# Mutating a nanobody against a GST N-terminal domain-containing protein

The target is a GST N-terminal domain-containing protein from Gammaproteobacteria.

Target sequence: MLKEIISMFSEKFSKNDDNSETFIKDHYLYHYSSCPFCFRVSIGMKKLGINMEKRNIHEGTEYYNELKNGGGNTMVPCLRIDNNGESKWLYESADIMRYLENNFASND

Starting nanobody, numbered sequentially along the chain: QVQLVESGGGLVRTGGSLRLSCAASGSINGNYTTKWYRQAPGLQREWIATINIFDFTFYASSVEGRFTGSRENEETVYLYLNNLEPEDTAVYYCEVRLFETNARYWGQGTQVTVSS

Folding the sequences together gives this model.
């Protein structure tokens, strides 16, 4: 069953969960497979009921170059947040999680 | 301790505009996210806008393109309501969520009434 969302969240989906995850537009998580801190962010997103586009910096060179040139360093995880032609690049898994909780944690 | 006061509501005709204010007092330094909600009679409270710690803004589809949020200063966030319609009639609330602690504070609301 699909649930419709009227909020800033764009889409619900879940692979193996009973809940509906909300897809967050204009947010991009830069990562690679086996990155422990990236996994911590993924767990945190699941707890919040959200998901977003992930950009694996080991798949080709496009995402690596985006991170390097846009963010200014190649450390992951890194969260890119786009708004009106402006981007913020947030490093460090703890700061990423604090941002996500601040912005997307359920109210009430 | 943070205290919030919403203001700027009122009665306006269809197509009119209002500016809502969310003013925070107490020990506050601008490092917080403001979310706007509204609640029409008999309905559940609805999220409508977010102004985050980077001053990036996000909107519910029902208001996108008509409502604009902005931070005025460390204590005050505005929500501009344009092209108002009767279905925008509601009590409007702001919530402040501090970045460092995730502590949440709510105002008591301001009434917006849109007449035909």
């Amino acid at each position: 069953m699909l649930k419709e969302i009227i909020s800033m969240f764009s889409e619900k989906f879940s692979k193996n969960d009973d809940n509906s995850e909300t897809f967050i537009k204009d947010h991009y998580l830069y990562h690679y497979s086996s990155c422990p801190f990236c996994f911590r962010v993924s767990i945190g997103m699941k707890k919040l009921g959200i998901n977003m586009e992930k950009r694996n910096i080991h798949e080709g060179t496009e995402y690596y170059n985006e991170l390097k040139n846009g963010g200014g360093n190649t450390m992951v995880p890194c969260l890119r947040i786009d708004n009106n032609g402006e981007s913020k690049w947030l490093y460090e898994s703890a700061d990423i999680m604090r941002y996500l909780e601040n912005n997307f944690a359920s109210n009430d | 301790q943070v205290q919030l006061v919403e203001s700027g509501g009122g009665l306006v005709r269809t197509g009119g505009s209002l500016r809502l204010s969310c003013a925070a007092s107490g020990s506050i330094n601008g490092n917080y996210t403001t979310k706007w909600y509204r609640q029409a009679p008999g309905l559940q409270r609805e999220w409508i806008a977010t102004i985050n710690i980077f001053d990036f803004t996000f909107y519910a589809s029902s208001v996108e393109g008509r409502f604009t949020g902005s931070r005025e200063n460390e204590e005050t966030v505005y929500l501009y309501l344009n092209n108002l319609e009767p279905e925008d009639t509601a009590v409007y609330y702001c919530e402040v969520r501090l970045f460092e602690t995730n502590a949440r504070y709510w105002g008591q609301g301001t009434q917006v009434t849109v007449s035909s």

All structures and binding changes here are computed predictions, not measurements.

## Design 1

The binder receives Asn52→Asp and Phe58→Met in CDR2, and predicted binding is improved. Asp52 keeps the hydrogen bond to target Tyr99, packs against that residue and adds a bond to Asn103. Where Phe58 rested on target His27, Met58 lies against the helical Asn103 and Phe104. A strong hydrogen-bond acceptor and a flexible nonpolar chain may both suit this helix. The design becomes the incumbent, the base for further mutations.

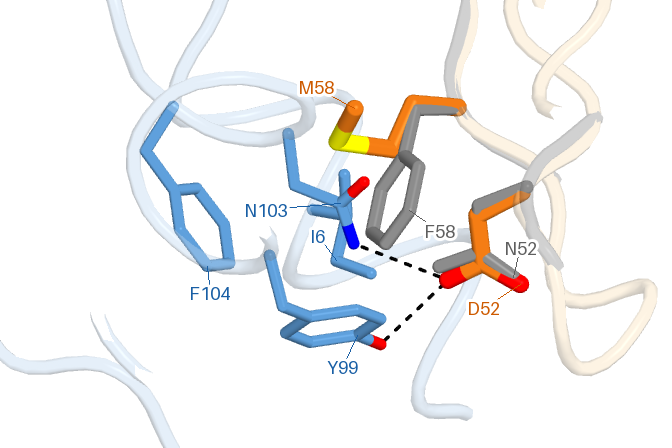
Phe58→Met and Asn52→Asp near target Tyr99, Asn103 and Phe104, with old side chains gray, new ones orange and target residues blue. Here and below, any dashes link polar atoms that lie close in one sampled model; the discussion ignores those that don't recur across predictions.

## Design 2

Phe56→Gln with Thr57→Glu comes out far behind the incumbent in the prediction. Binder Phe56 was nestled against target Ile81, Asn83 and Lys88, while Thr57 had no stable partner. The variant cannot be placed reliably, so lost nonpolar packing is only a possible cause.

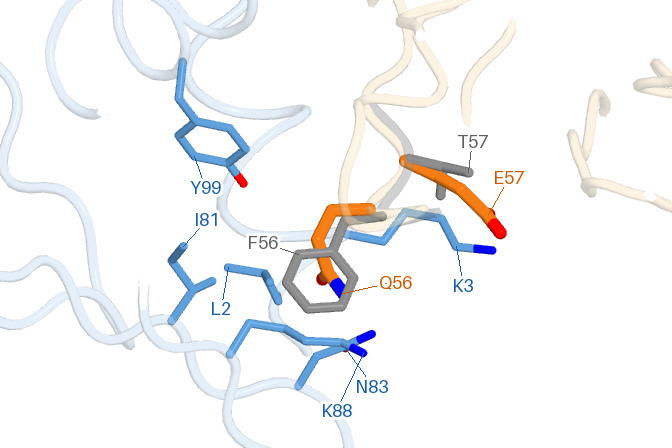
Phe56→Gln and Thr57→Glu overlaid on the earlier pose, with target Ile81, Asn83 and Lys88.

## Design 3

Thr33→Ser and Asp55→Gly leave predicted binding essentially unchanged. In CDR1, binder position 33 gives up a glancing contact with target Asn102, while Gly55 picks up an equally faint one with target Asn83. Little is exchanged, and the incumbent stays.

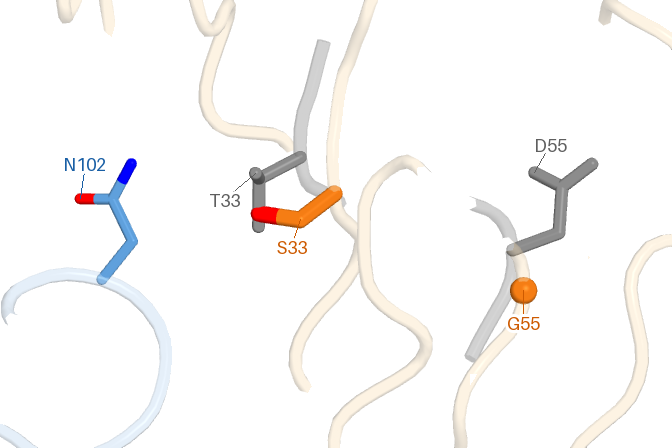
Thr33→Ser and Asp55→Gly, shown with target Asn102.

## Design 4

With Met58→Val and Tyr59→Asp, predicted binding is reduced. Short, branched valine loses methionine's packing against target Asn103 and Phe104, plausibly because it cannot reach them. Binder position 59 has no lasting contact in either form, though its new charge could also matter.

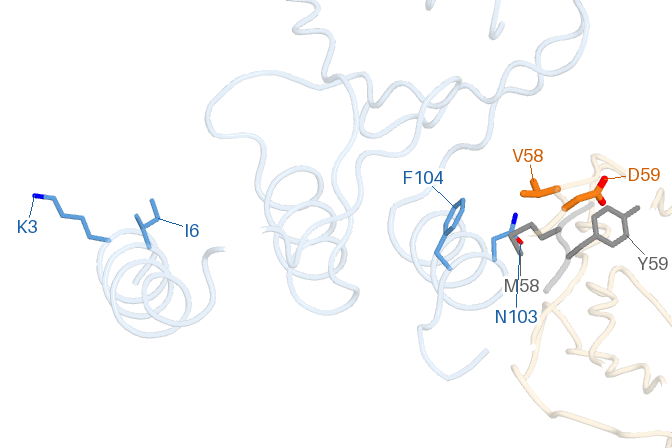
Met58→Val and Tyr59→Asp, shown with target Asn103 and Phe104.

## Design 5

Thr33→Phe and Phe54→Met sharply reduce predicted binding. The binder's Phe54 ring sat among target Ile81, Lys88, Leu90 and Tyr99, whereas Thr33 only grazed target Asn102. No dependable pose emerges, and either losing the ring at 54 or adding bulk at 33 could be responsible.

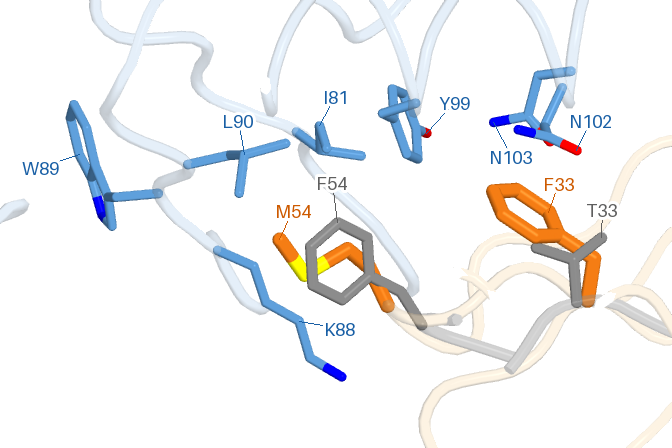
Phe54→Met and Thr33→Phe, with target Ile81, Lys88, Leu90, Tyr99 and Asn102.

## Design 6

Asp52→Gln plus Tyr59→Ser falls far behind in the prediction. Binder Asp52 was hydrogen-bonded to target Tyr99 and Asn103, and Tyr59 had no regular partner. Glutamine is longer and neutral, so it may fit those bonds poorly, but the variant's placement is too uncertain to tell.

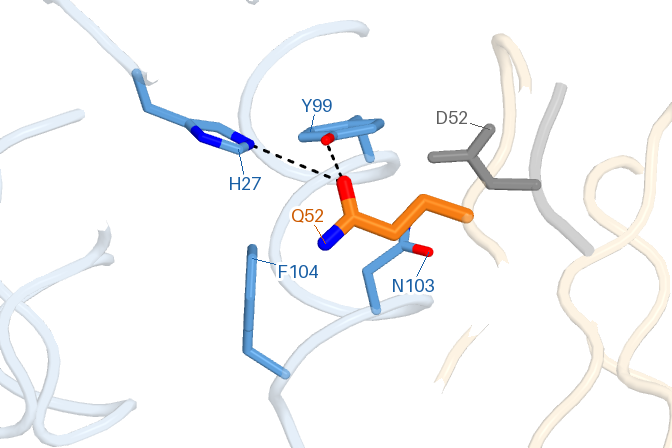
Asp52→Gln, with target Tyr99, Asn103 and Phe104.

## Design 7

Glu95→Ser and Asn102→Gln, both in CDR3, come out ahead in the prediction. Binder Asn102 only brushed target Arg98 and Asn102, while the longer Gln102 settles against Arg98. Binder position 95 makes no steady contact before or after.

The pose shifts: binder Lys35 forms a salt bridge with target Asp108, Asp55 gains a backbone hydrogen bond with target Asn83, and Phe56 meets target His27. Either mutation could drive this, and both pass into the new incumbent.

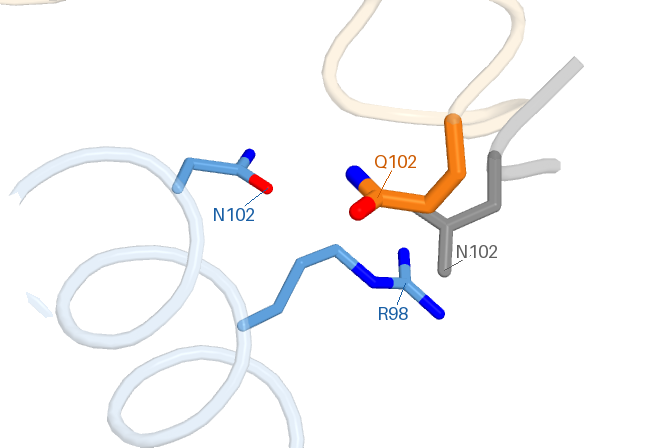
Binder Asn102→Gln, with target Arg98 and Asn102.

## Design 8

After Arg97→Gly and Glu100→Thr, predicted binding is greatly reduced. Binder Arg97's packing against target Asn102 dwindles to a faint touch, and Asp55 loses its bond to target Asn83. Position 100 skims target Arg98 either way. Glycine may cost both packing surface and CDR3 rigidity.

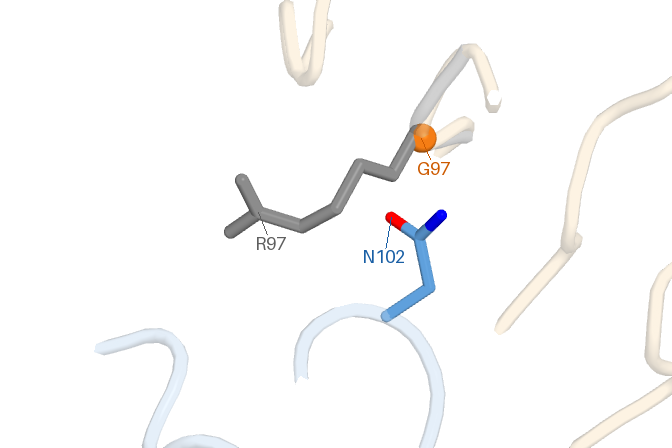
Arg97→Gly beside target Asn102, with the old binder overlaid on the new pose.

## Design 9

Asp55→Gly with Phe99→Arg comes out far behind in the prediction. Binder Asp55 had its backbone bond with target Asn83; Phe99 lay across the helical target residues Asp95, Arg98 and Tyr99, with a backbone bond to Arg98. The new pose is unreliable, but replacing a flat nonpolar ring with a positive charge beside Arg98 is a plausible liability.

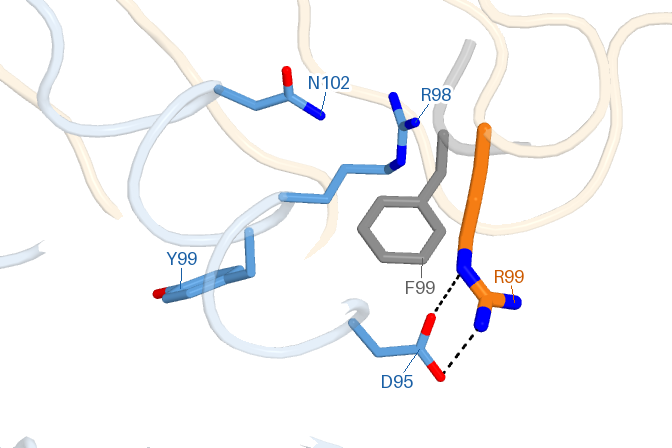
Phe99→Arg, with target Asp95, Arg98 and Tyr99.

## Design 10

Ile53→Ser and Phe54→Thr bring a large reduction in predicted binding. Both original binder residues leaned on target Tyr99, and Phe54 also covered Ile81, Lys88 and Leu90 on the target's strands. Small polar side chains probably cannot fill this largely nonpolar patch, although there is no trustworthy pose to inspect.

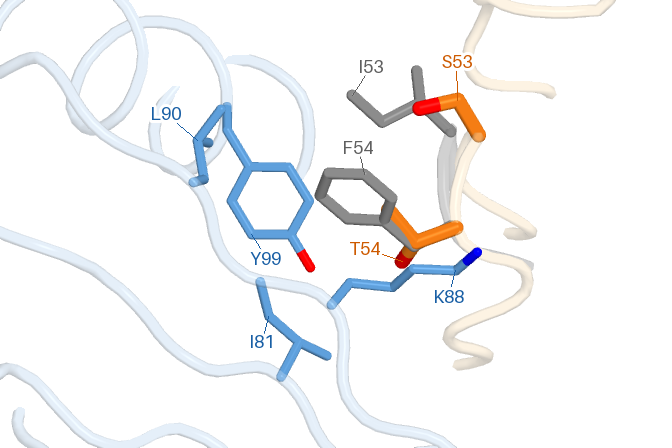
Phe54→Thr and Ile53→Ser overlaid on the earlier pose, with target Ile81, Lys88, Leu90 and Tyr99.

## Design 11

Asp55→Phe and Arg97→Ser put the design behind in the prediction. Binder Phe55 loses the backbone bond with target Asn83 and finds no stable replacement, while Ser97 still packs against target Asn102. As the pose moves, binder Phe56 trades target His27 for Glu86 and Lys88, and Gln102 bonds to target Glu101. These gains apparently fail to offset the losses, which include Lys35's salt bridge and Asp52's packing against target Asn103.

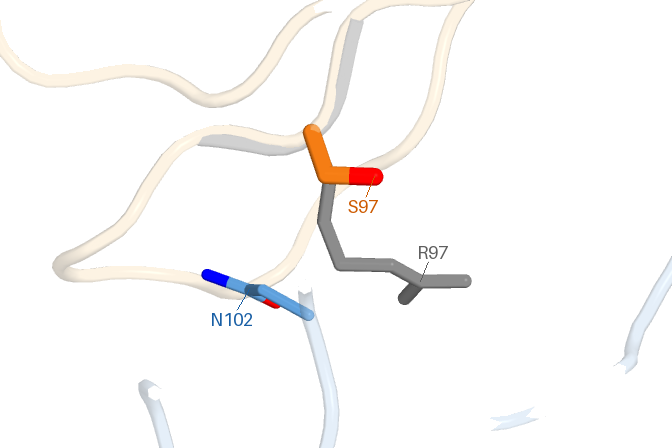
Arg97→Ser beside target Asn102, with the old binder overlaid on the new pose.

## Design 12

With Arg97→Gly and Arg104→Asn, predicted binding is reduced. In a shifted pose, binder Gly97 makes a backbone bond to target Asn102 in place of packing. Asn104 rests against target Asn107, but neither it nor binder Lys35 now forms a salt bridge with target Asp108. Losing that charge pairing may outweigh gains such as a bond from binder Thr33 to target Asn103.

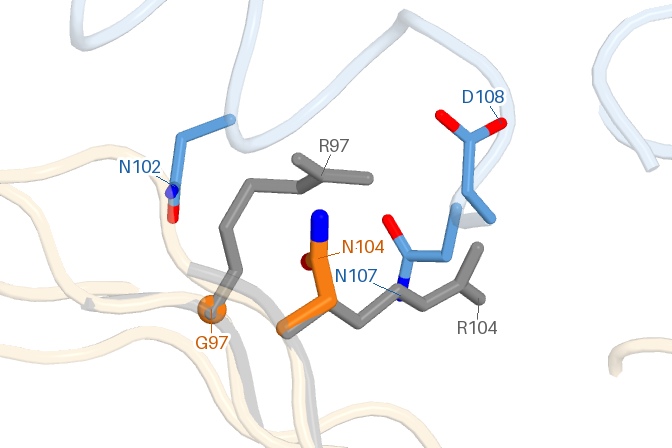
Arg104→Asn and Arg97→Gly near target Asn102, Asn107 and Asp108, with the old binder overlaid on the new pose.

## Design 13

Asp55→Gly and Phe56→Leu improve predicted binding. Gly55 only grazes target Asn83, and Leu56 keeps Asn83 while giving up the ring's contacts with Asp26, His27 and Ile81. These local losses do not explain the gain.

Farther away, binder Lys35 swaps its salt bridge to target Asp108 for a hydrogen bond and packing with Asn107, which framework Tyr37 also meets. A slimmer CDR2 may let the binder settle against that loop. Both mutations join the incumbent.

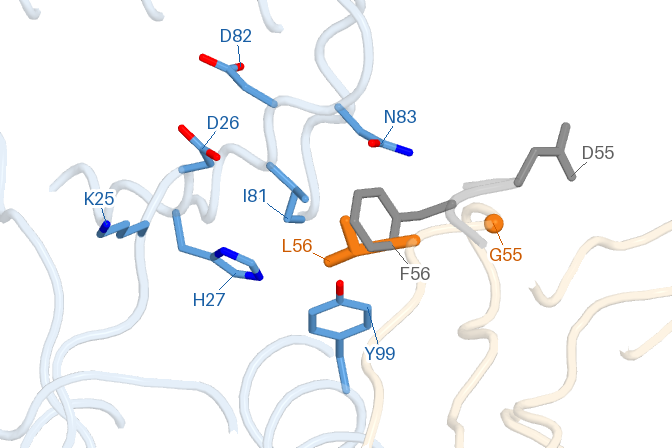
Phe56→Leu and Asp55→Gly, with target Asp26, His27, Ile81 and Asn83.

## Design 14

Phe99→Leu and Glu100→Thr land far behind in the prediction. Leu99 retains target Arg98 but loses Asp95 and Tyr99, and Thr100 drops a marginal contact with Arg98. Binder Lys35 and Tyr37 also stop packing against target Asn107. Spanning the helix seems to take a broad ring, beyond mere hydrophobicity, though Thr100 may share the blame.

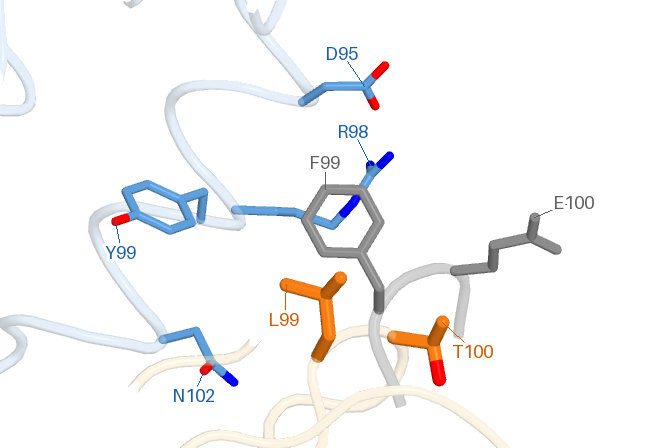
Phe99→Leu and Glu100→Thr, with target Asp95, Arg98 and Tyr99.

## Design 15

Met58→Leu with Gln102→Trp greatly reduces predicted binding. Leu58 keeps target Asn103 but exchanges Phe13 and Phe104 for Phe9. Trp102 spreads from target Arg98 onto Glu101 and Asn102, the pose shifts, and binder Tyr37 leaves target Asn107. Added contact need not mean a better fit: leucine's branching or tryptophan's bulk may displace the binder.

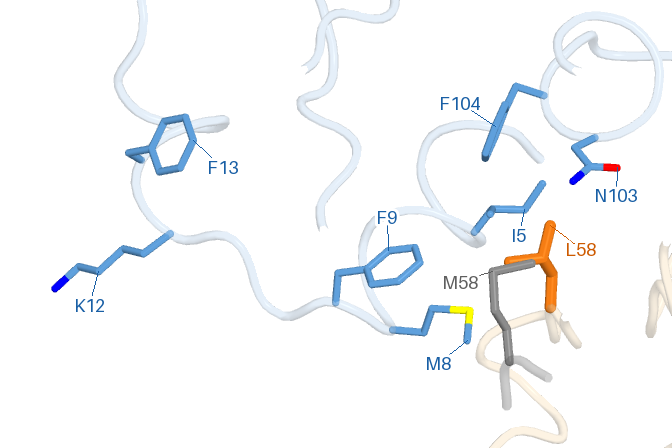
Met58→Leu, with target Phe9, Phe13, Asn103 and Phe104.

## Design 16

Gly55→Asp and Met58→Phe restore starting residues, and the design comes out far behind in the prediction. Binder position 55 still just brushes target Asn83. Phe58 keeps target Phe104 but loses Phe13 and Asn103, and the altered pose separates binder Lys35 and Tyr37 from target Asn107. A rigid ring may follow this surface less well than methionine does.

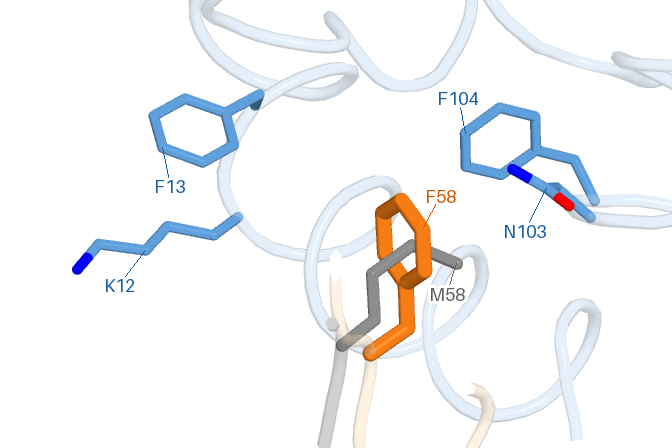
Met58→Phe, with target Phe13, Asn103 and Phe104.

## Design 17

With Asp52→Asn and Met58→Phe, predicted binding is sharply reduced. Asn52 preserves the hydrogen bonds to target Tyr99 and Asn103, though not the packing against Tyr99. Phe58 again reaches only target Phe104, and binder Lys35 and Tyr37 again lose target Asn107. The repeated pattern points toward position 58, although Met58→Phe is never tested alone.

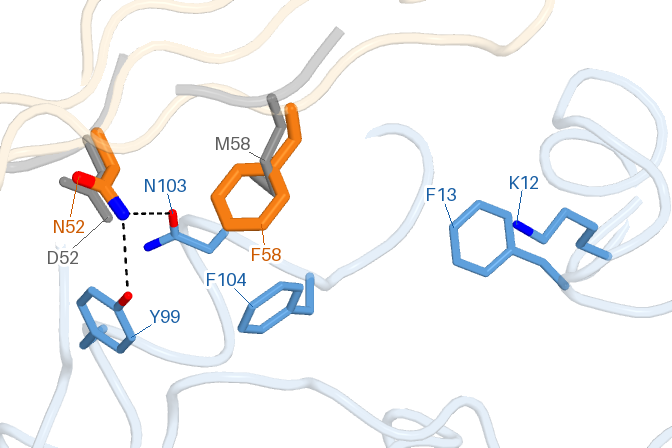
Met58→Phe and Asp52→Asn, with target Phe13, Tyr99, Asn103 and Phe104.

## What this target wants from a binder

Design 13 is the best overall, far ahead of the starting nanobody in the prediction. It carries Asn52→Asp, Asp55→Gly, Phe56→Leu, Phe58→Met, Glu95→Ser and Asn102→Gln, and its interface is modelled with confidence.

Final sequence: QVQLVESGGGLVRTGGSLRLSCAASGSINGNYTTKWYRQAPGLQREWIATIDIFGLTMYASSVEGRFTGSRENEETVYLYLNNLEPEDTAVYYCSVRLFETQARYWGQGTQVTVSS

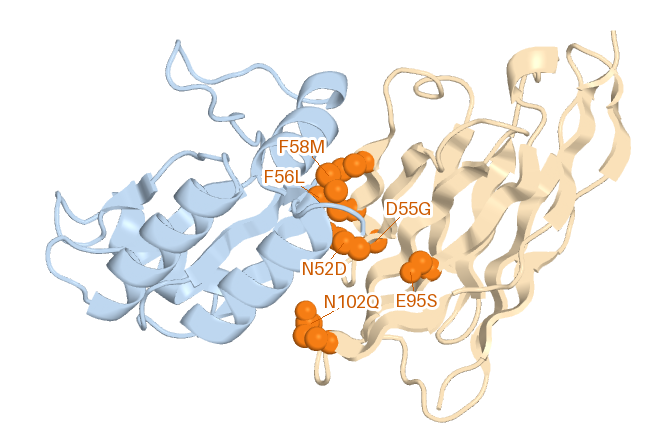
The final complex, with the target pale blue, the binder pale orange and side chains that differ from the start as orange spheres.

Because the mutations come in pairs, preferences at single positions are inferences. In CDR2, the predictions favor nonpolar Ile53 and aromatic Phe54 against target Tyr99, with the ring extending to Ile81, Lys88 and Leu90. They also favor a short acceptor, Asp52, for target Tyr99 and Asn103, and flexible, unbranched Met58 against target Phe13, Asn103 and Phe104. Binder position 56 needs no ring, as leucine serves alongside Gly55.

In CDR3, they favor aromatic Phe99 across the target helix, Gln102 against target Arg98, and keeping Arg97, although it has no steady contact in the final pose. Binder Lys35, Tyr37 and Arg104 supply polar and packing partners for the target's tail at Asn107 and Asp108.

The predictions argue against polar replacements at binder positions 53, 54 and 56, amides at 52, and branched or aromatic residues at 58. They likewise disfavor designs that remove the ring at 54 or 99, shorten Arg97 or Arg104, or put a bulky ring at 33 or 102.